The binder covers an exposed strand edge on a nucleotide-binding universal stress protein of the UspA family, along with the helices and loops beside it.

Target sequence: MDTIVVPVAHHNRWNRQVANIAAELEDVSDTRALVVYQFTDDLESTIEHLDVDRQAADVDELAARKSGVAEMVETLDERGMSCSVRGIETAEEKGEELLNLVKAEDADRIYMYSRKRSPAGKAIFGSGLQTVLFNSSVPVVVVPPNIE

Starting binder, 74 residues: GVEDFLELLRFIADHPEIAKKVILVFPISPSDTEEDLDRVRREVRKVIDRSPGEIELVDFNGRPIGIDRFLAER

In silico complex, binder last:
């Protein structure tokens, strides 16, 4: 059984594209996906919005409520791939935290959506993608925007 | 489309210290022109020449694009 790490992107069309590509590339009957939502500075506001009056929130459950996560999970499930949801709180380095998860879960591959961050300057791709590309000990699958 | 993929290829070619294996999903389309494919071939050649790691291309269906064959087409 292979394990892949699939971070959730900001837009649902990108999440569908990544999920569909993963289902095409992987042996879905022998692969499980860790669908990862990275809370940067929105964890507290998410808790307040959903359940201010409740006890300590489960970060994985909070991640599962995000529409991008739901879209990814639904698409993978329709394609026959088992998945589970992980929420992580990422202070500053999104890519580093993803690689920490890859190591902790002994994942076999990581998927990264490539998004142009800025039309100018050297950092035209998100720092998460750069960190993963330069530092991953496992294969990196890069999915470009606008597949269709 | 092709432009975003070309920019990614140029970025990788300029930073050859990438992971040991990178699989690039190529957004090939029936509407892509041969001119666009030639542009991609040129940038893929640079990536292969400069990167110490293994680079693979795959299509929409997850099928490997044979890099040597792809680069040799005219």
């Amino acid at each position: 059984m292979d394990t892949i790490v699939v971070p959730v992107a900001h837009h649902n069309r990108w999440n569908r594209q990544v999920a569909n590509i993963a289902a095409e590339l992987e042996d879905v009957s022998d692969t499980r996906a860790l669908v990862v939502y990275q809370f940067t500075d929105d964890l507290e506001s998410t808790i307040e919005h959903l359940d201010v009056d409740r006890q300590a929130a489960d970060v994985d459950e909070l991640a599962a409520r995000k529409s991008g996560v739901a879209e990814m999970v639904e698409t993978l499930d329709e394609r026959g791939m088992s998945c589970s949801v992980r929420g992580i709180e990422t202070a500053e380095e999104k890519g580093e935290e993803l690689l920490n998860l890859v190591k902790a879960e002994d994942a076999d591959r990581i998927y990264m959506y490539s998004r142009k961050r800025s039309p100018a300057g050297k950092a035209i791709f998100g720092s998460g993608l750069q960190t993963v590309l330069f530092n991953s000990s496992v294969p990196v699958v890069v999915v470009p925007p606008n597949i269709e | 489309g092709v432009e975003d993929f070309l920019e990614l290829l140029r970025f990788i070619a300029d930073h050859p210290e990438i992971a040991k294996k990178v699989i690039l999903v190529f957004p090939i389309s029936p509407s892509d022109t041969e001119e666009d494919l030639d542009r991609v071939r040129r940038e893929v050649r640079k990536v292969i020449d400069r990167s110490p790691g293994e680079i693979e291309l795959v299509d929409f269906n997850g099928r490997p694009i044979g890099i040597d064959r792809f680069l040799a087409e005219r």

The binder's first strand pairs with the target's backbone at Val140 and Val142, while its first two helices cover target Phe125, Leu133 and Phe134. Every replacement is made in the binder. Nothing here is measured: structures and effects on binding are all computed.

## Variant 1

What follows from L8K, E17A, K21I and I23T? Binder Leu8 rests on target Phe125 and Val142, Glu17 grazes target Phe134, and Lys21 and Ile23 pair with the target strand.

Result: Predicted binding is much weaker. No reliable pose emerges, so the cause cannot be traced.

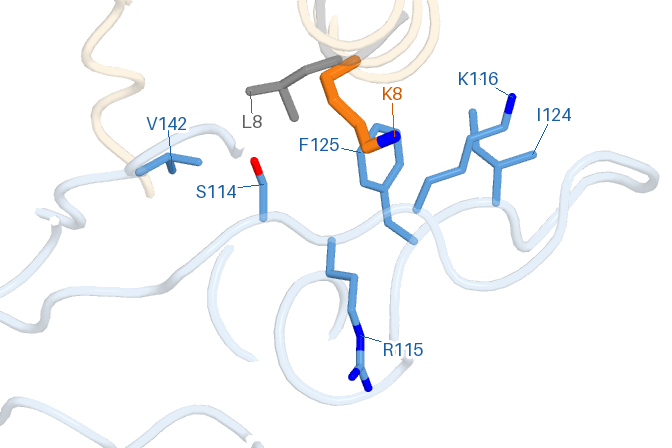
L8K near target Phe125 and Val142, overlaid on the earlier pose, with the old side chain gray, the new orange and target residues blue. Only one of the repeated predictions is pictured each time, with dashes for its possible hydrogen bonds; the discussion ignores those that don't recur across predictions.

## Variant 2

How do F11Y, I23Y, F60Y and G62D fare? Binder Phe11 contacts target Phe125, Gln130, Leu133 and Phe134, and Ile23 lies on target Val141. Binder Phe60 and Gly62 skim the target helix around Glu24.

Result: Predicted affinity is far lower. The pose shifts, and binder Tyr11 hydrogen-bonds to target Gln130 but loses Leu133. A hydroxyl may suit this greasy patch poorly, though the other replacements could contribute.

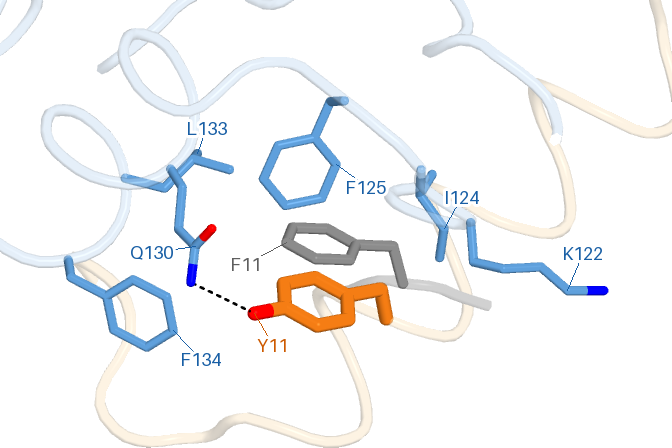
F11Y beside target Phe125, Gln130, Leu133 and Phe134.

## Variant 3

What about G1V, L8R, E17M and A19R? Binder Gly1 has no steady contact, Leu8 sits on target Phe125 and Val142, Glu17 brushes target Phe134, and Ala19 bonds to target Leu133 through the backbone.

Result: Predicted binding is much weaker. Binder Arg8 hydrogen-bonds to target Ser114 and Arg115 but leaves Val142, and position 19 loses its bond. The polar contacts probably cannot replace nonpolar packing.

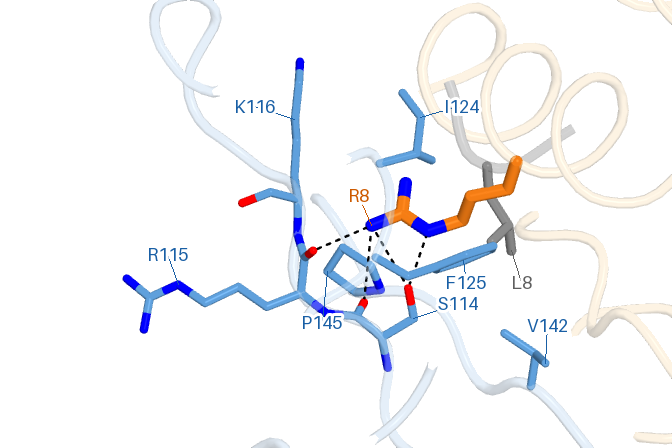
L8R among target Ser114, Arg115, Phe125 and Val142.

## Variant 4

What do I23Y and V25L do? On the binder's pairing strand, Ile23 touches target Val141, and Val25 touches target Ile21, Val143 and Pro144.

Result: Predicted affinity is sharply lower. The backbone bonds survive, and the new leucine reaches target Leu25 and Val141 but loses Pro144. Both replacements remove β-branched side chains, which favor strands and may fit better here.

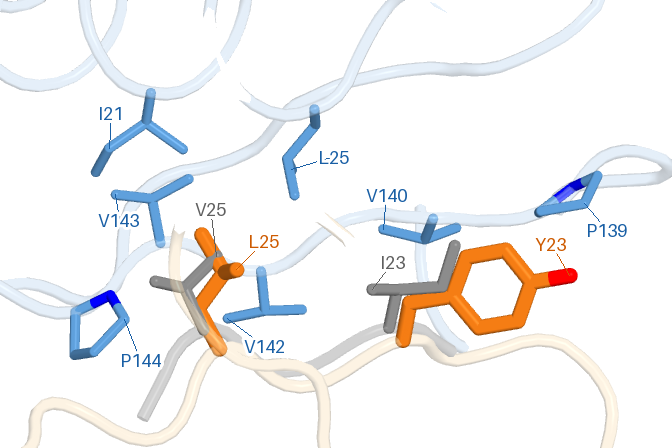
V25L and I23Y near target Ile21, Pro139 and Val143.

## Variant 5

What comes of K21T and P64R? Binder Lys21 leans on target Pro139 and pairs with Val140, while binder Pro64 has no lasting contact.

Result: Predicted binding is stronger, and this becomes the running best. Binder Thr21 keeps both contacts, and Arg64 adds none. Binder Lys20 now bonds to target Leu133 in place of Ala19 and touches target Ser136. That rearrangement may help, but neither replacement can be credited alone.

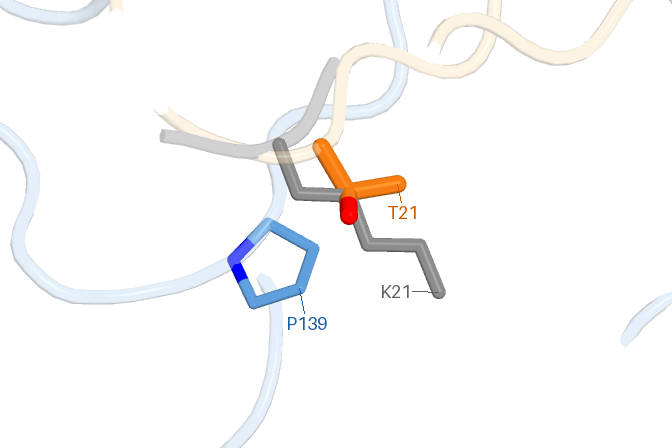
K21T next to target Pro139.

## Variant 6

How does the running best respond to I18L and V25E? Binder Ile18 covers target Leu133 and Phe134, and Val25 nestles against target Ile21, Val143 and Pro144.

Result: Predicted affinity is much lower. Binder Leu18 keeps its partners, but positions 25, 27 and 60 all lose target Pro144. A charge among nonpolar side chains is the likelier culprit.

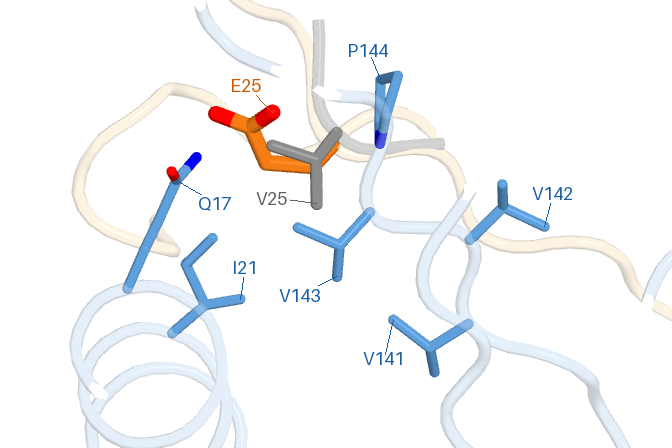
V25E near target Ile21, Val143 and Pro144.

## Variant 7

What happens with K20R and I23T? Binder Lys20 bonds to target Leu133's backbone and touches Ser136, while binder Ile23 lies on target Val141.

Result: Predicted binding is weaker. Binder Arg20 adds a bond to target Ser136 and touches Val138, and binder Thr23 keeps the strand contacts. These contacts do not explain the decline.

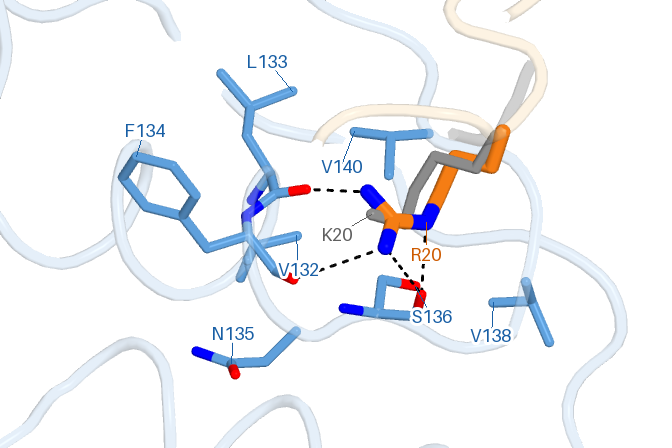
K20R beside target Leu133, Ser136 and Val138.

## Variant 8

Where do D4R, I23F, P30S and G62A lead? Binder Ile23 contacts target Val141, while Asp4, Pro30 and Gly62 only graze target Lys116, Glu148 and the Ile21 helix, respectively.

Result: Predicted affinity is far lower. Binder Phe23 stays paired, but the pose moves and binder Val25 and Phe60 lose target Pro144. As with tyrosine, a ring at 23 may be too bulky.

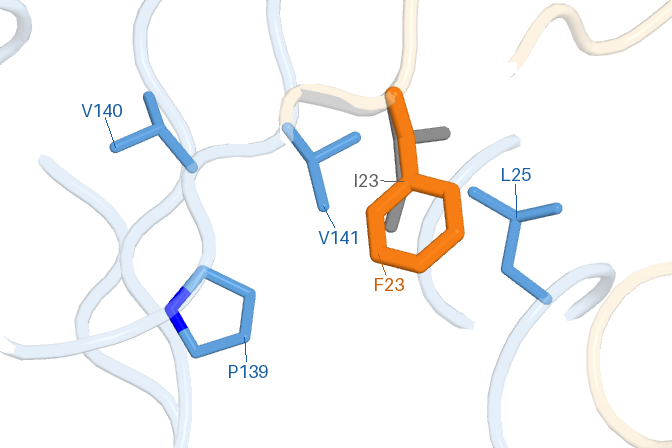
I23F near target Pro139 and Val141.

## Variant 9

What is the effect of E7D, V22K, P27A and F60L? Binder Glu7 brushes target Phe125, and Val22 touches target Leu133. Binder Pro27 and Phe60 share target Pro144, with Phe60 also meeting target Gln17 and Ile147.

Result: Predicted binding is much weaker. In a shifted pose, binder Lys22 leaves target Leu133, and neither Ala27 nor Leu60 holds target Pro144. Losing nonpolar cover at both ends of the strand is a plausible cause.

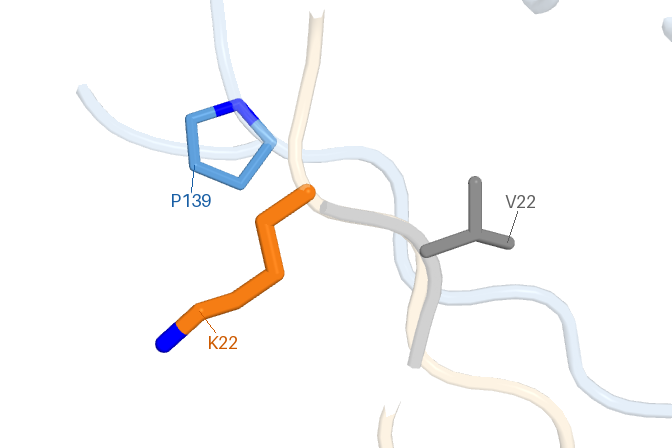
V22K near target Pro139, with the old binder overlaid on the new pose.

## Variant 10

How do K20R, T21K, F70W and E73A fare? Binder Lys20 engages target Leu133 and Ser136, and Thr21 engages target Pro139 and Val140. Binder Phe70 and Glu73 make no steady contact.

Result: Predicted affinity is lower. Binder Lys21 keeps threonine's contacts, but Arg20 has no stable partner and Phe60 loses target Pro144. Those losses may account for it.

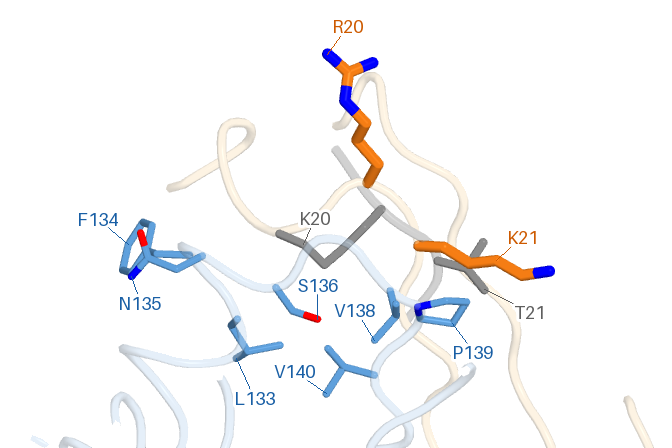
K20R and T21K along target Leu133, Ser136 and Pro139.

## Variant 11

What about E7A, K20R, V25I and F60Y? Binder Glu7 skims target Phe125, and Lys20 bonds to target Leu133. Binder Val25 and Phe60 both contact target Pro144, among other residues.

Result: Predicted binding is weaker. Binder Ile25 keeps valine's partners and adds target Val141, but Arg20 lacks the hydrogen bond and Tyr60 only grazes target Ile21. The latter two look more responsible.

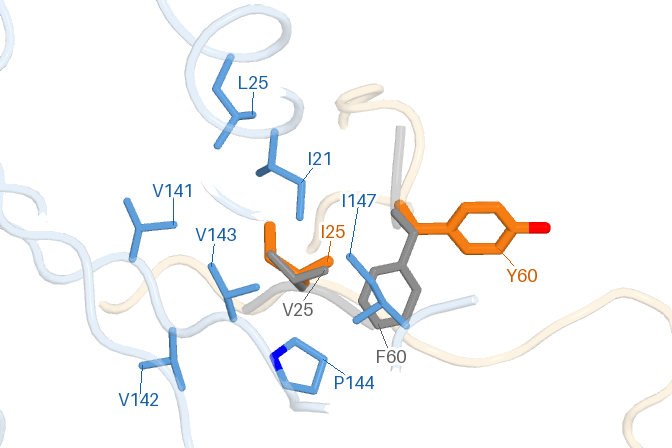
V25I and F60Y near target Ile21, Val141 and Pro144.

## Variant 12

What do I18V and S29R bring? Binder Ile18 rests on target Leu133 and Phe134, while binder Ser29 has no steady partner.

Result: Predicted affinity is lower. Binder Val18 keeps both contacts and Arg29 bonds to target Ile147's backbone, but binder Lys20 lets go of the target. The shorter valine may support this region less well.

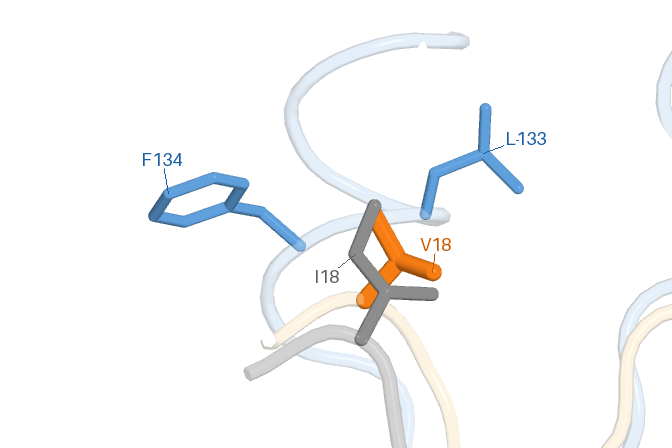
I18V against target Leu133 and Phe134.

## Variant 13

What follows from L8Q, K20T, L24K and R63Y? Binder Leu8 and Leu24 share target Val142, Lys20 bonds to target Leu133, and Arg63 brushes target Glu24.

Result: Predicted binding is far weaker. Binder Gln8 leaves target Val142, Lys24 stays against it, Thr20 bonds to target Val138 instead, and Phe11 loses target Leu133. Replacing two leucines with polar residues probably undermines the hydrophobic packing.

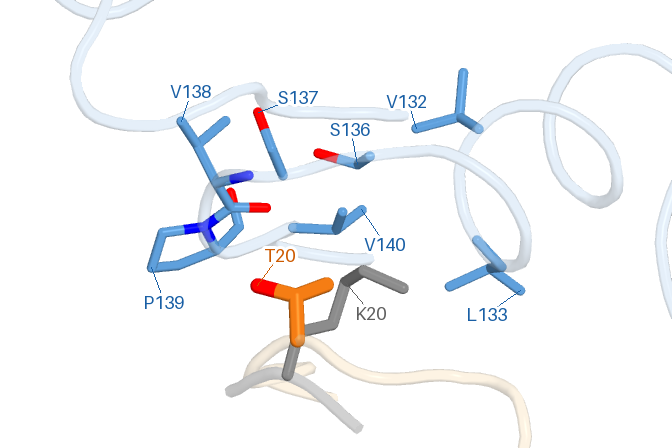
K20T near target Leu133, Ser136 and Val138.

## Variant 14

What happens with F11I, I18M, I23T and V25E? Binder Phe11 and Ile18 share target Leu133 and Phe134, while binder Ile23 and Val25 contact target Val141 and Val143, respectively.

Result: Predicted affinity is much lower. Without a dependable pose, contacts offer no explanation, though V25E also accompanies the large loss in variant 6.

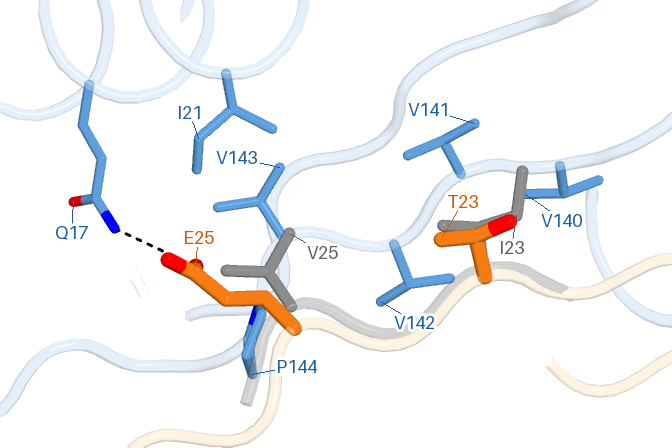
V25E and I23T near target Ile21, Val141 and Val143.

## Variant 15

How do D4K and F11I compare with the running best? Binder Asp4 grazes target Lys116, and binder Phe11 spans target Phe125, Gln130, Leu133 and Phe134.

Result: Predicted binding is much weaker. Binder Ile11 retains only target Phe125, suggesting that it takes a ring to span this patch. Binder Lys4 also meets target Lys116, where like charges may repel.

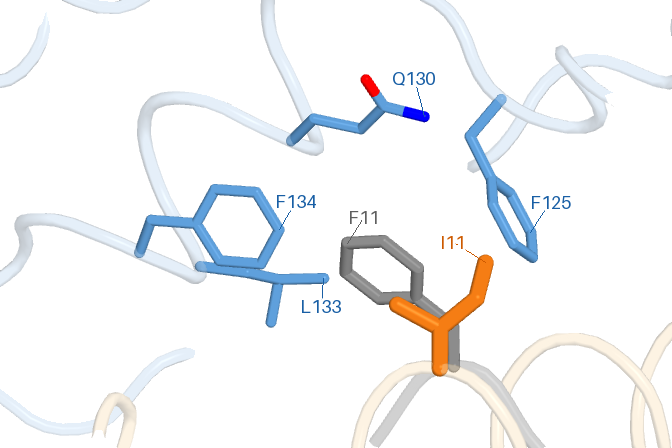
F11I beside target Phe125, Leu133 and Phe134.

## Variant 16

What comes of T21K, I23T, P27I and R69A? Binder Thr21, Ile23 and Pro27 touch target Pro139, Val141 and Pro144, respectively, while binder Arg69 has no regular contact.

Result: Predicted affinity is higher, making this the running best. The pose shifts, binder Lys21 bonds to the backbone of target Leu133 and Ser136, and binder Thr23 stays paired. Binder Ile27 reaches target Ile21 and Val143 and bonds through its backbone to target Asn146. Since T21K and I23T also appear in losing variants, this extended packing is a plausible reason, though it is not isolated.

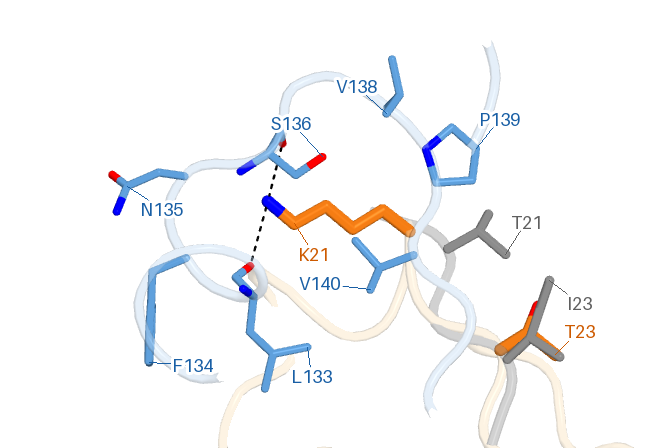
T21K and I23T along target Leu133, Ser136 and Val140.

## Variant 17

What do E7L, L24W, I27T and S29T do? Binder Leu24 touches target Val142 and Pro144, and Ile27 touches target Ile21, Val143 and Asn146. Binder Glu7 and Ser29 make only glancing contacts.

Result: Predicted binding is far weaker. Binder Thr27 keeps only target Asn146, without the hydrogen bond, and binder Trp24 trades target Pro144 for Phe125. Lost packing at this end of the strand likely contributes.

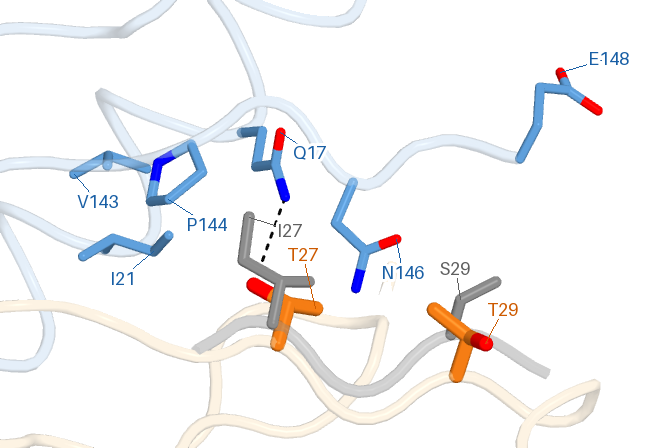
I27T and S29T near target Ile21, Val143 and Asn146.

## What this target wants

The best design overall is variant 16, with much stronger predicted binding than the start and a confidently modelled interface. It carries I23T, P27I, P64R and R69A, with Lys21 restored.

Final binder: GVEDFLELLRFIADHPEIAKKVTLVFIISPSDTEEDLDRVRREVRKVIDRSPGEIELVDFNGRRIGIDAFLAER

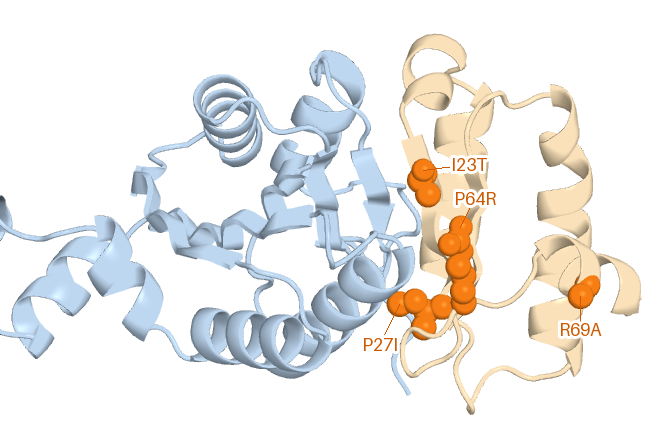
The final complex, with the target pale blue, the binder pale orange and side chains differing from the start as orange spheres.

The predictions favor a binder strand paired with target Val140 and Val142 and flanked by nonpolar packing. On one side, they favor binder Phe11 and Ile18 over target Leu133 and Phe134, with leucines at 8 and 24 covering target Phe125, Val142 and Pro144. On the other, they favor β-branched residues: threonine or isoleucine at binder position 23, and valine at 25 and isoleucine at 27 against target Ile21 and Val143. At the rim, binder Lys21 can bond to exposed target backbone.

The predictions argue against polar or charged residues at binder positions 8, 22, 24 and 25, rings at 23, arginine at 20, and replacing Phe11 or Phe60. Because replacements always come in groups, these preferences remain inferences.